# A minibinder against a DUF411 domain

The surface covered by the binder consisted mostly of loops, rich in proline and methionine, with exposed backbone groups along their edges and a cysteine-bearing patch to one side. It belonged to a DUF411 domain-containing protein from an Acidobacteriota bacterium. The starting minibinder, 66 residues long, met it with two helices, the loop between them and an N-terminal loop.

Target sequence: MRSKRILAALIATASLTAAPVAQQRRAADPVVEVFKTSTCGCCSKWIDHLRSAGFSVSFIDMPQAELDKLKAKRGVPAVVHSCHTALLGRYVLEGHIPASEVKRLLREQPNVVGIAVPGMPPGSPGMEVAERDLPTYNVLSFDKQGRTRVFSTQKP

Starting binder: DDDYYYPYSPRFLRLMWDMQYDLWRSGQYNPGMSYDEFKRLQKDVYEIQFGRPFDERPFDDYPRRR

In silico complex, binder last:
């Protein structure tokens, strides 16, 4: 007596069709659009950091005056400004944010305009240095009123 | 005792300043700002990062734009 033939082997094919097909839509993976000046070397290093973490990243070079207008239009508070601004879905990404924190943003989907790393802290992604014992830096969230809150604290 | 509230050495503060100053001076960061405007911006940026006042006076005499 053979029990294996009882299972109507075609049941396995049904499970095949259930799982992967919907995700294969590959609803165009969200693209990080980076806006920077053409001469920004640390911006390019941050782009490489995100790409190595699995993000699709495009960039657009623009004059600083246009980048400043974009920051203002997207509600980036002056006190968190960095060398580049990126868009990811509805979120604004300002500066040298670790890829882990971008992933956390997408996972948690907080009700904020975006997150920022103010300035260009030594040891943040794209700002690597040989020095040891670097200070921590903050990733901040900011809302429509320009209020900031600590999103995470990073140790380089 | 005041040093207990300033978590970074002068050496690390100079490192942080110099990295941003080099980007500014080379035209990679806010190339349209004067140095005095850049200094005010960095002071504000660092104060939000540190959560306390930042003393920019050690950087007053940096070379201006060439």
């Amino acid at each position: 007596m053979r029990s294996k033939r009882i299972l109507a082997a075609l049941i396995a094919t049904a499970s095949l069709t259930a799982a992967p097909v919907a995700q294969q839509r590959r609803a165009a993976d969200p693209v990080v659009e980076v806006f920077k000046t053409s001469t920004c070397g640390c911006c390019s290093k941050w782009i490489d950091h995100l790409r190595s973490a699995g993000f699709s990243v495009s960039f657009i070079d623009m004059p600083q005056a246009e980048l400043d207008k974009l920051k203002a239009k997207r509600g980036v508070p002056a006190v968190v400004h960095s060398c580049h601004t990126a868009l990811l879905g509805r979120y604004v990404l300002e500066g040298h944010i670790p890829a882990s924190e971008v992933k956390r943003l997408l996972r948690e989907q907080p009700n904020v305009v975006g997150i920022a790393v103010p300035g260009m802290p030594p040891g943040s992604p794209g700002m690597e240095v040989a020095e040891r014992d670097l200070p921590t830096y903050n990733v901040l969230s900011f809302d429509k009123q320009g209020r900031t809150r600590v999103f995470s604290t990073q140790k380089p | 005792d005041d040093d207990y509230y300033y978590p970074y050495s002068p050496r690390f503060l100079r490192l942080m300043w110099d990295m941003q100053y080099d980007l500014w001076r080379s035209g990679q960061y806010n190339p349209g700002m004067s140095y005095d405007e850049f200094k005010r911006l960095q002071k504000d940026v660092y104060e939000i990062q540190f959560g306390r006042p930042f003393d920019e006076r050690p950087f007053d005499d940096y070379p201006r734009r060439r």

All structures here were computer models, and effects on binding were predicted from them rather than measured. Every substitution was made in the binder, and each mutant was built on and compared with the template, the best design up to that point.

## The two helices

Met19→Leu + Ile48→Val + Gln49→Phe was predicted to be severely damaging, and the mutant could not be placed reliably on the target. In the template, Met19 of the first helix lay against target Pro122, Met127 and Val129. On the second helix, Ile48 covered a hydrophobic patch including target Val79, Pro118 and Leu140, while Gln49 hydrogen-bonded to the backbone of target Pro118 and Asn138. Valine has less reach than isoleucine and a phenylalanine side chain cannot make those bonds, so either loss may have contributed.

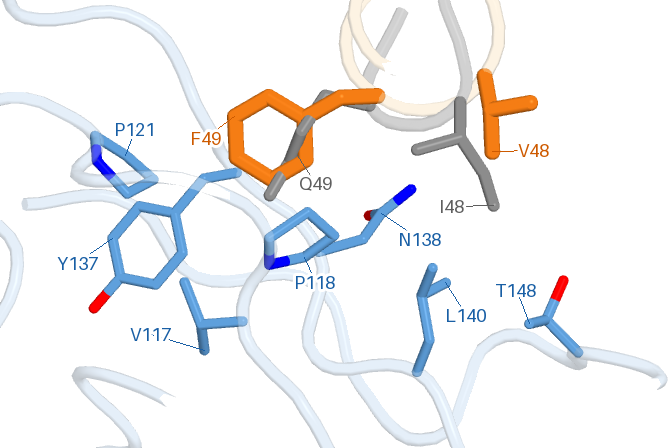
Gln49→Phe and Ile48→Val near target Pro118, Tyr137, Asn138 and Leu140, with old side chains in gray, new ones in orange and target residues in blue. Here and below, any dashes link polar atoms that lie close in one sampled model; only those that persist from model to model count as bonds in the text.

Leu15→Met + Leu41→Tyr was expected to hurt. Leu15, in the first helix, had rested on target Pro122 and Glu131, whereas Leu41, in the second, only grazed target Ala78. No dependable binding mode emerged, leaving it unclear whether the more flexible methionine or the bulkier tyrosine was responsible.

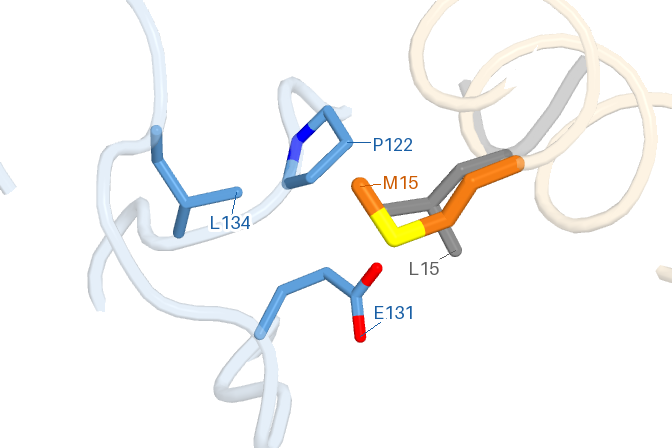
Leu15→Met beside target Pro122, Glu131 and Leu134.

Leu23→Ala + Leu41→Phe + Ile48→Asn was predicted to destabilize the complex greatly, and its docking was uncertain. Leu23 had nestled among target Cys42, Met120 and Met127, which alanine is probably too short to span. Asparagine also offered a polar amide to the greasy patch beneath Ile48. Both changes plausibly weakened hydrophobic packing, with the effect of the peripheral Phe41 unknown.

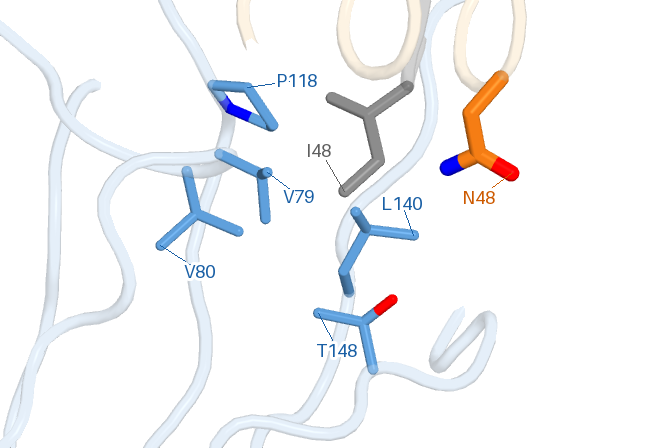
Ile48→Asn with target Val79, Pro118 and Leu140.

With Met16→Leu + Ile48→Phe, binding was again expected to suffer badly, and the model settled on no clear arrangement. Met16 had touched target Pro122 from the first helix. Both replacements were hydrophobic, which suggested that shape mattered too: a branched leucine or a flat ring need not fit where methionine or isoleucine did.

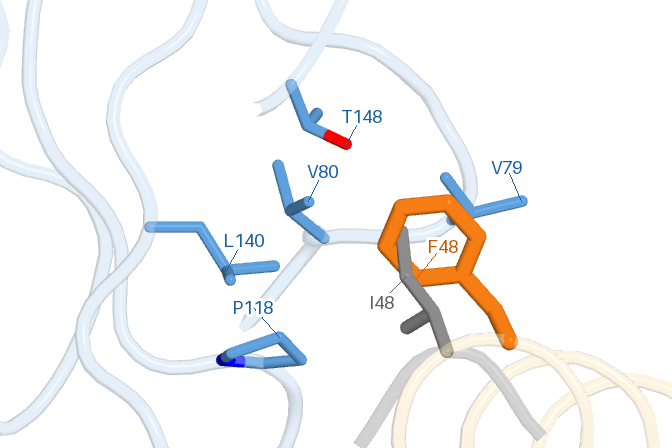
Ile48→Phe with target Val79, Val80, Pro118 and Leu140.

## The N-terminal loop and its neighbors

Tyr6→Asp + Pro58→Ala was predicted to be advantageous, and this mutant became the template. Neither position, one in the N-terminal loop and the other in a third helix, held a steady contact with the target before or after. The binder's Asn30 even lost a hydrogen bond to target Gln64. The contacts did not explain the gain, although alanine generally suits a helix better than proline does.

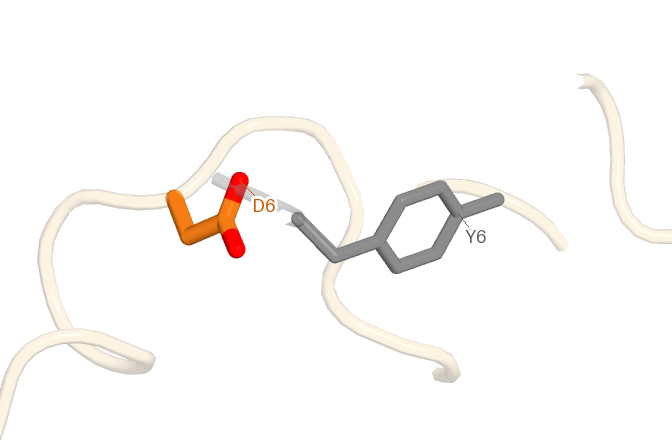
Tyr6→Asp, with the old binder laid onto the new pose and no target residue close enough to be drawn.

Tyr4→Met + Met19→Gln was expected to help and was carried forward. Tyr4 had made no lasting contact, but Met4 lay along target Glu131, Asp133 and Leu134, and the neighboring binder residue Tyr5 gained a backbone-to-backbone hydrogen bond with target Asp133. Gln19 gave up methionine's packing against target Pro122 and Val129, stayed against target Met127 and hydrogen-bonded to its backbone. The binder's Leu15 now reached target Val129. Anchoring the loop and satisfying an exposed backbone group were both plausible benefits.

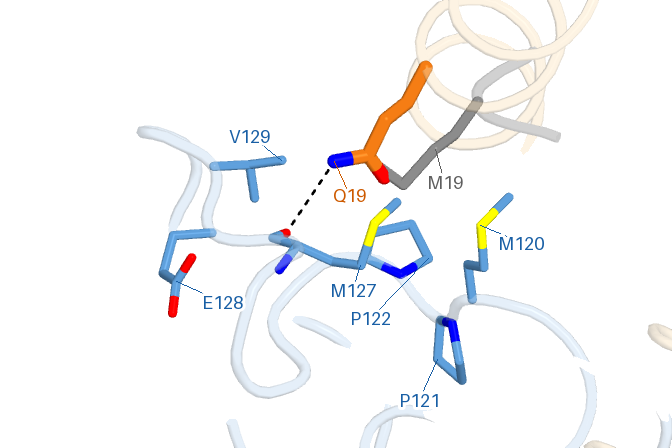
Met19→Gln among target Pro122, Met127 and Val129.

Met4→Tyr + Tyr5→Gln + Leu15→Arg was predicted to be highly damaging and yielded no trustworthy complex. It restored the tyrosine that had not engaged the target at position 4 and changed the side chain of the backbone-bonded residue 5. It also put a charge where Leu15 had met target Val129 and Glu131. Arginine can pair with glutamate, but the leucine's nonpolar contact may have been worth more.

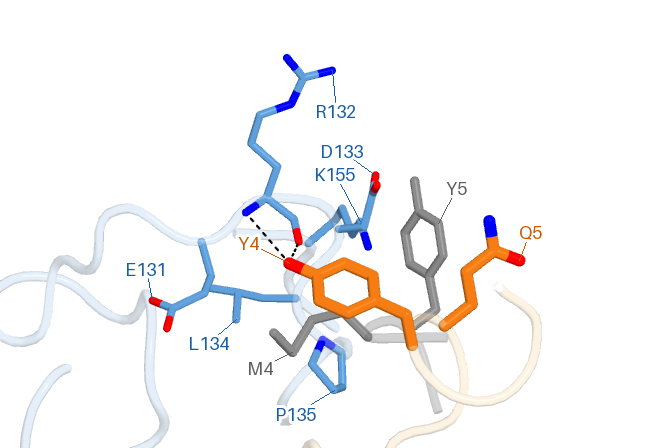
Met4→Tyr and Tyr5→Gln alongside target Glu131, Asp133, Leu134 and Pro135.

Leu15→Glu + Gly27→Thr was expected to hurt considerably, with the binder's position left unresolved. Glutamate would bring a negative charge close to target Glu131 in place of leucine's packing. Gly27, in the loop connecting the helices, had hydrogen-bonded through its backbone to target Thr39. Glycine permits backbone angles that threonine resists, so that turn may also have been strained.

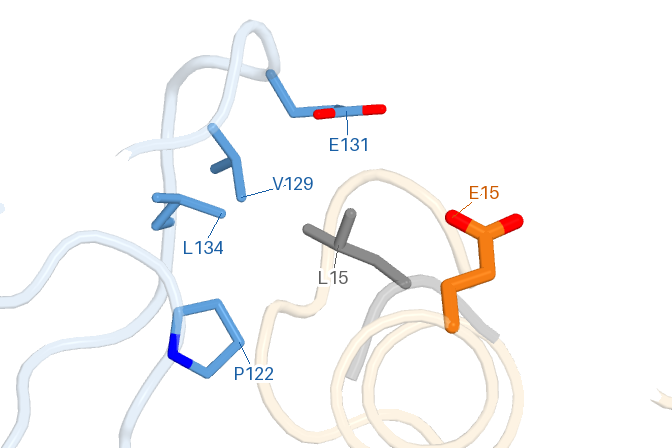
Leu15→Glu near target Val129 and Glu131, with the mutant laid onto the template's pose.

## The connecting loop and the flanking helices

A large destabilization of the complex was predicted for Tyr29→Met + Asn30→Ser + Val45→Leu. In the connecting loop, Tyr29 had lain across target Ser82, Cys83 and Met120, while Asn30 only brushed target Gln64. Val45 of the second helix had sat against target Pro118 and Gly119. Losing the broad ring or crowding that surface with leucine could have been costly, but the model was too uncertain to tell.

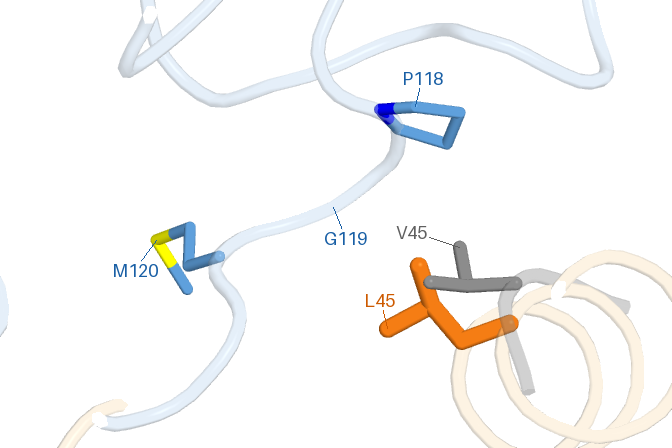
Val45→Leu by target Pro118, Gly119 and Met120, with the mutant superimposed on the template's pose.

Phe12→Met + Gln19→Phe was predicted to be damaging. Phe19 spread over target Pro121, Pro122, Met127 and Val129, but could not keep glutamine's hydrogen bond to the Met127 backbone. Nearby in the first helix, Met12 touched target Asp133 and Pro135, where phenylalanine had covered Pro122, Leu134 and Pro135. The binder's N-terminal loop also loosened: Met4 left target Glu131 and Leu134, and Tyr5 lost its bond to target Asp133. The added hydrophobic contact apparently did not repay these losses.

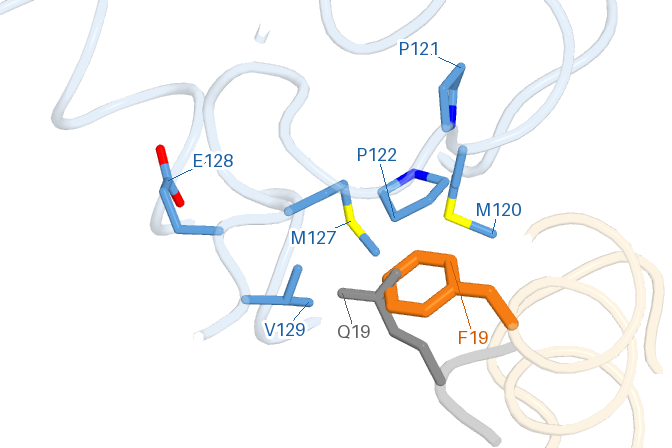
Gln19→Phe among target Pro121, Pro122, Met127 and Val129.

Tyr5→Phe + Leu15→Glu + Tyr29→Lys was expected to hurt severely and produced no credible docking. Phenylalanine could in principle preserve the backbone bond at position 5. The likelier problems were charges at two packing sites, glutamate facing target Val129 and Glu131, and lysine replacing the ring over target Cys83 and Met120.

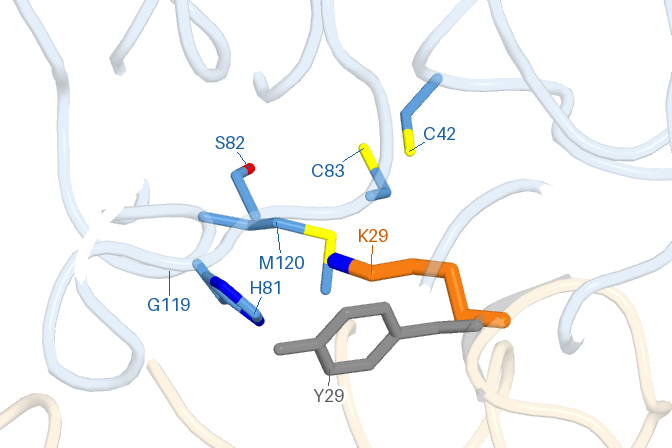
Tyr29→Lys near target Ser82, Cys83 and Met120, with the mutant laid onto the template's pose.

For Gly27→Met + Phe50→Leu, the prediction was a strongly destabilized complex of uncertain geometry. Phe50, in the second helix, had only skimmed target Pro135 and Thr136, though it might have supported the binder's own fold. Like threonine before it, methionine may have disfavored the turn that presented the Gly27 backbone to target Thr39.

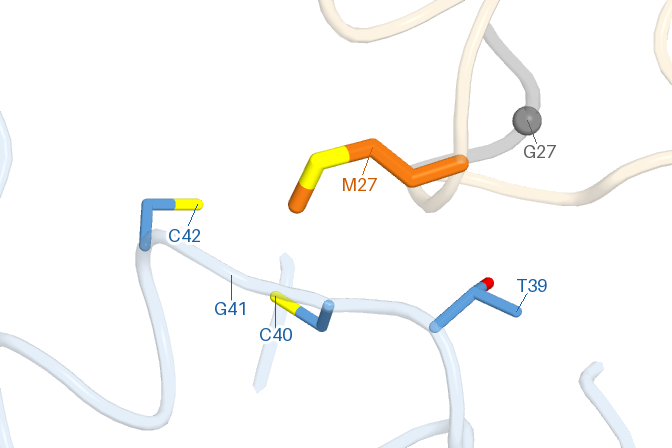
Gly27→Met beside target Thr39, Cys40 and Gly41, with the mutant overlaid on the template's pose.

Leu23→Val + Tyr29→Asn + Ile48→Val was predicted to be very damaging, and no placement was convincing. Each substitution shortened a packing side chain: Leu23 and Tyr29 had shared target Met120, and Ile48 had rested on target Pro118 and Leu140. Together they probably removed too much nonpolar surface.

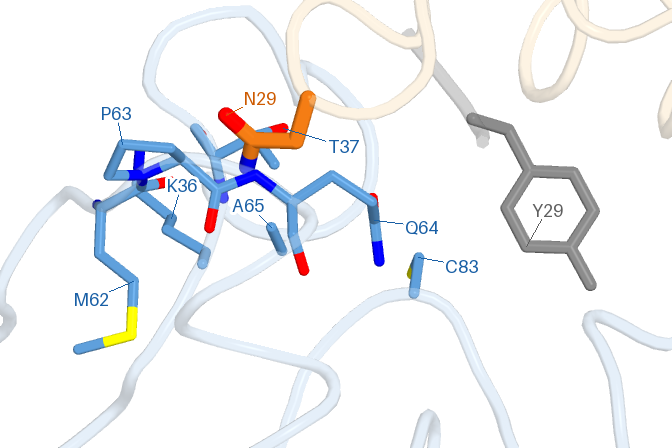
Tyr29→Asn with target Thr37, Gln64 and Cys83, the mutant laid onto the template's pose.

Gln20→Phe + Gln28→Arg + Phe50→Leu was expected to hurt greatly, again without a well-defined complex. Gln20 in the first helix had hydrogen-bonded to the backbone of target Met120, and Gln28 in the connecting loop to that of target Gly41. Phenylalanine cannot replace such a bond, and arginine has a different reach and only donates hydrogen bonds. The contribution of Leu50 could not be separated from theirs.

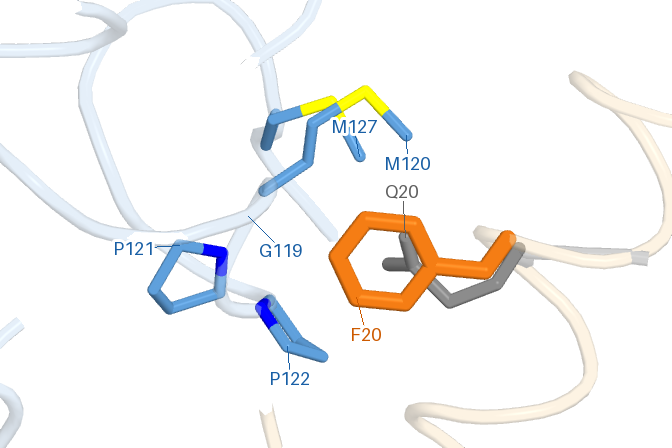
Gln20→Phe near target Gly119, Met120 and Pro121, with the mutant superimposed on the template's pose.

## Around the target's prolines and the cysteine patch

Tyr5→Asn + Tyr8→Glu + Phe12→Tyr was predicted to stabilize the complex greatly, and it became the template. Asn5 kept the backbone bond to target Asp133, while position 8 had no steady contact as either tyrosine or glutamate. Tyr12 remained against target Pro122 and Pro135 but no longer touched Leu134, and the binder's Phe50 settled onto target Pro135. Aromatic rings pack well against proline, and replacing underused tyrosines with polar residues may have suited the loop. Still, these modest contact changes did not fully explain so large a gain.

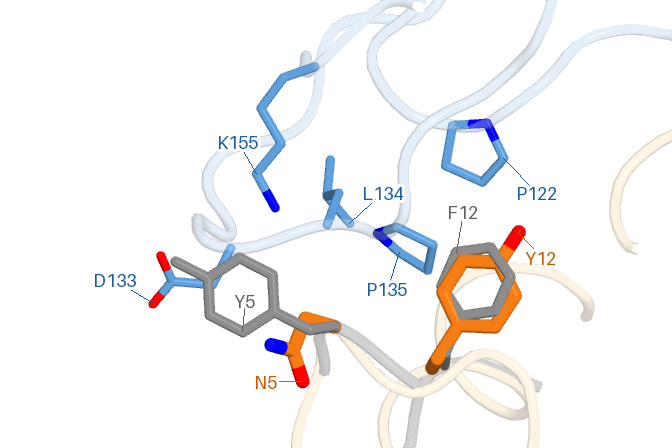
Tyr5→Asn and Phe12→Tyr with target Pro122, Asp133, Leu134 and Pro135.

Tyr12→Met + Gln28→Asn was predicted to be severely damaging, and the binding mode became doubtful. Methionine removed the ring between target Pro122 and Pro135, as it had in an earlier unfavorable mutant. Asparagine retained the amide of Gln28 but, being shorter, may not have reached the backbone of target Gly41.

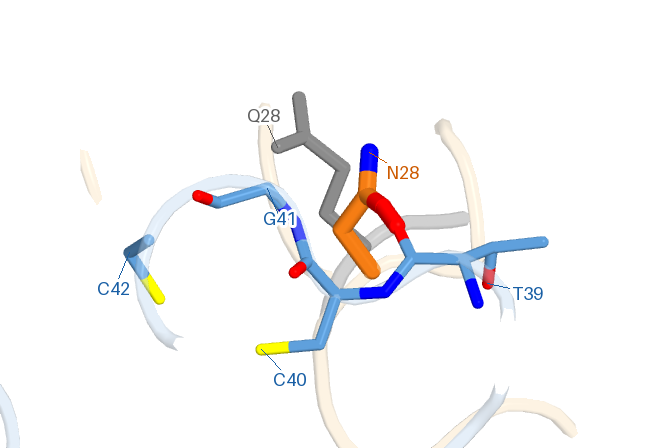
Gln28→Asn beside target Thr39, Cys40, Gly41 and Cys42.

Ile48→Met + Gln49→Lys was expected to hurt badly and could not be docked with any certainty. Methionine replaced a compact, branched contact with target Val79, Pro118 and Leu140 by a flexible one. Lysine probably could not reproduce the way Gln49, whose amide both donates and accepts, bonded to the backbone of target Pro118 and Asn138.

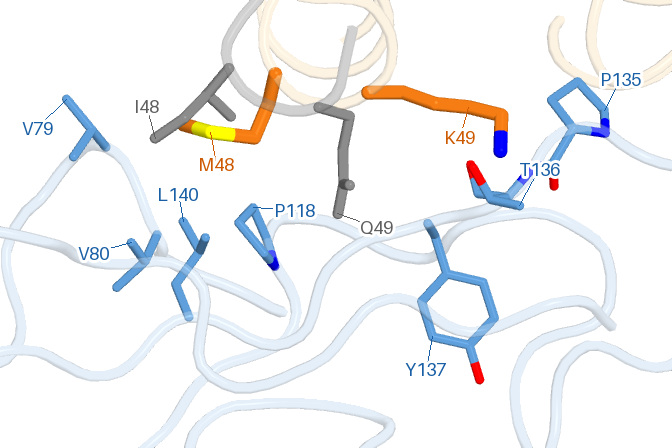
Gln49→Lys and Ile48→Met near target Val79, Pro118, Tyr137 and Leu140, with the mutant laid onto the template's pose.

Asn5→Tyr + Leu23→Gly was predicted to destabilize the complex sharply. Tyr5 kept the backbone bond to target Asp133 and added packing and side-chain hydrogen bonding there. Gly23, however, lost all of leucine's contact with target Cys42, Met120 and Met127. The binder's Met16 also left target Pro122 and its Met4 left target Asp133, although its Leu15 and Pro31 gained contact with target Pro122 and Gln64, respectively. Since earlier templates had carried Tyr5, the helix-weakening glycine was the likelier cause.

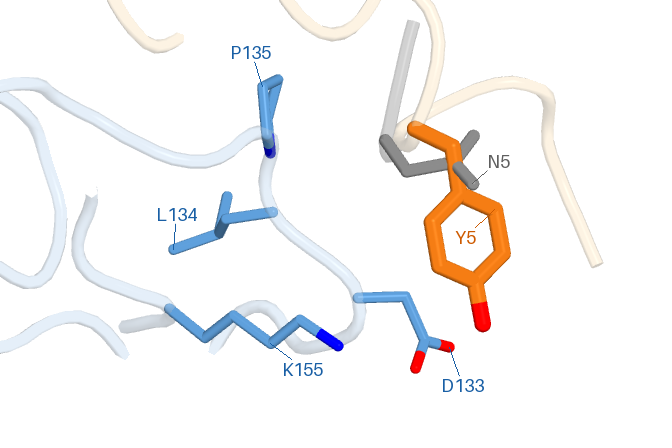
Asn5→Tyr alongside target Asp133, Leu134 and Pro135.

## The resulting interface

The best design carried Tyr4→Met + Tyr5→Asn + Tyr6→Asp + Tyr8→Glu + Phe12→Tyr + Met19→Gln + Pro58→Ala. It was predicted to bind far better than the starting design, with a confidently modelled interface.

Final binder: DDDMNDPESPRYLRLMWDQQYDLWRSGQYNPGMSYDEFKRLQKDVYEIQFGRPFDERAFDDYPRRR

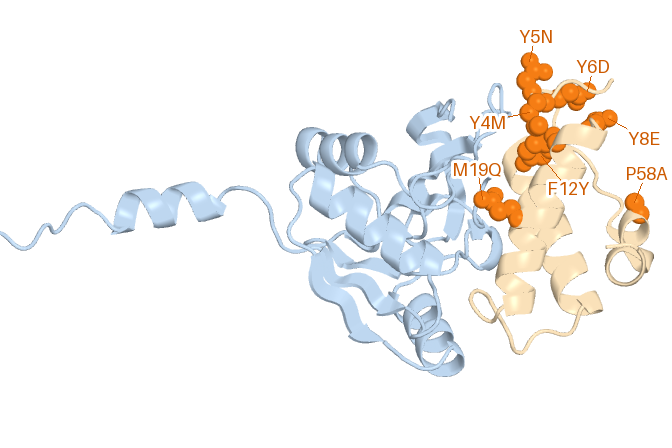
The whole final complex, with the target in pale blue, the binder in pale orange and side chains that differ from the start as orange spheres.

## What the predictions favored

The predictions favored closely fitted hydrophobic side chains: binder Leu15 against target Val129 and Glu131, Leu23 among target Cys42, Met120 and Met127, and Ile48 on target Val79, Pro118 and Leu140. They favored aromatic rings at binder position 12, between the target's Pro122 and Pro135, and at 29, over its Cys83 and Met120.

Around this packing, binder glutamines 19, 20, 28 and 49 bonded to exposed target backbone, and Gly27 presented its own backbone to target Thr39. The preferred N-terminal loop combined Met4 for packing and a backbone bond from residue 5 to target Asp133 with polar residues at 5, 6 and 8.

Because substitutions always came in groups, these preferences remained inferences. The changes they argued against were charges at binder positions 15 and 29, smaller residues at 23, reshaping 48, replacing Gly27, and trading a backbone-bonding glutamine for hydrophobic bulk.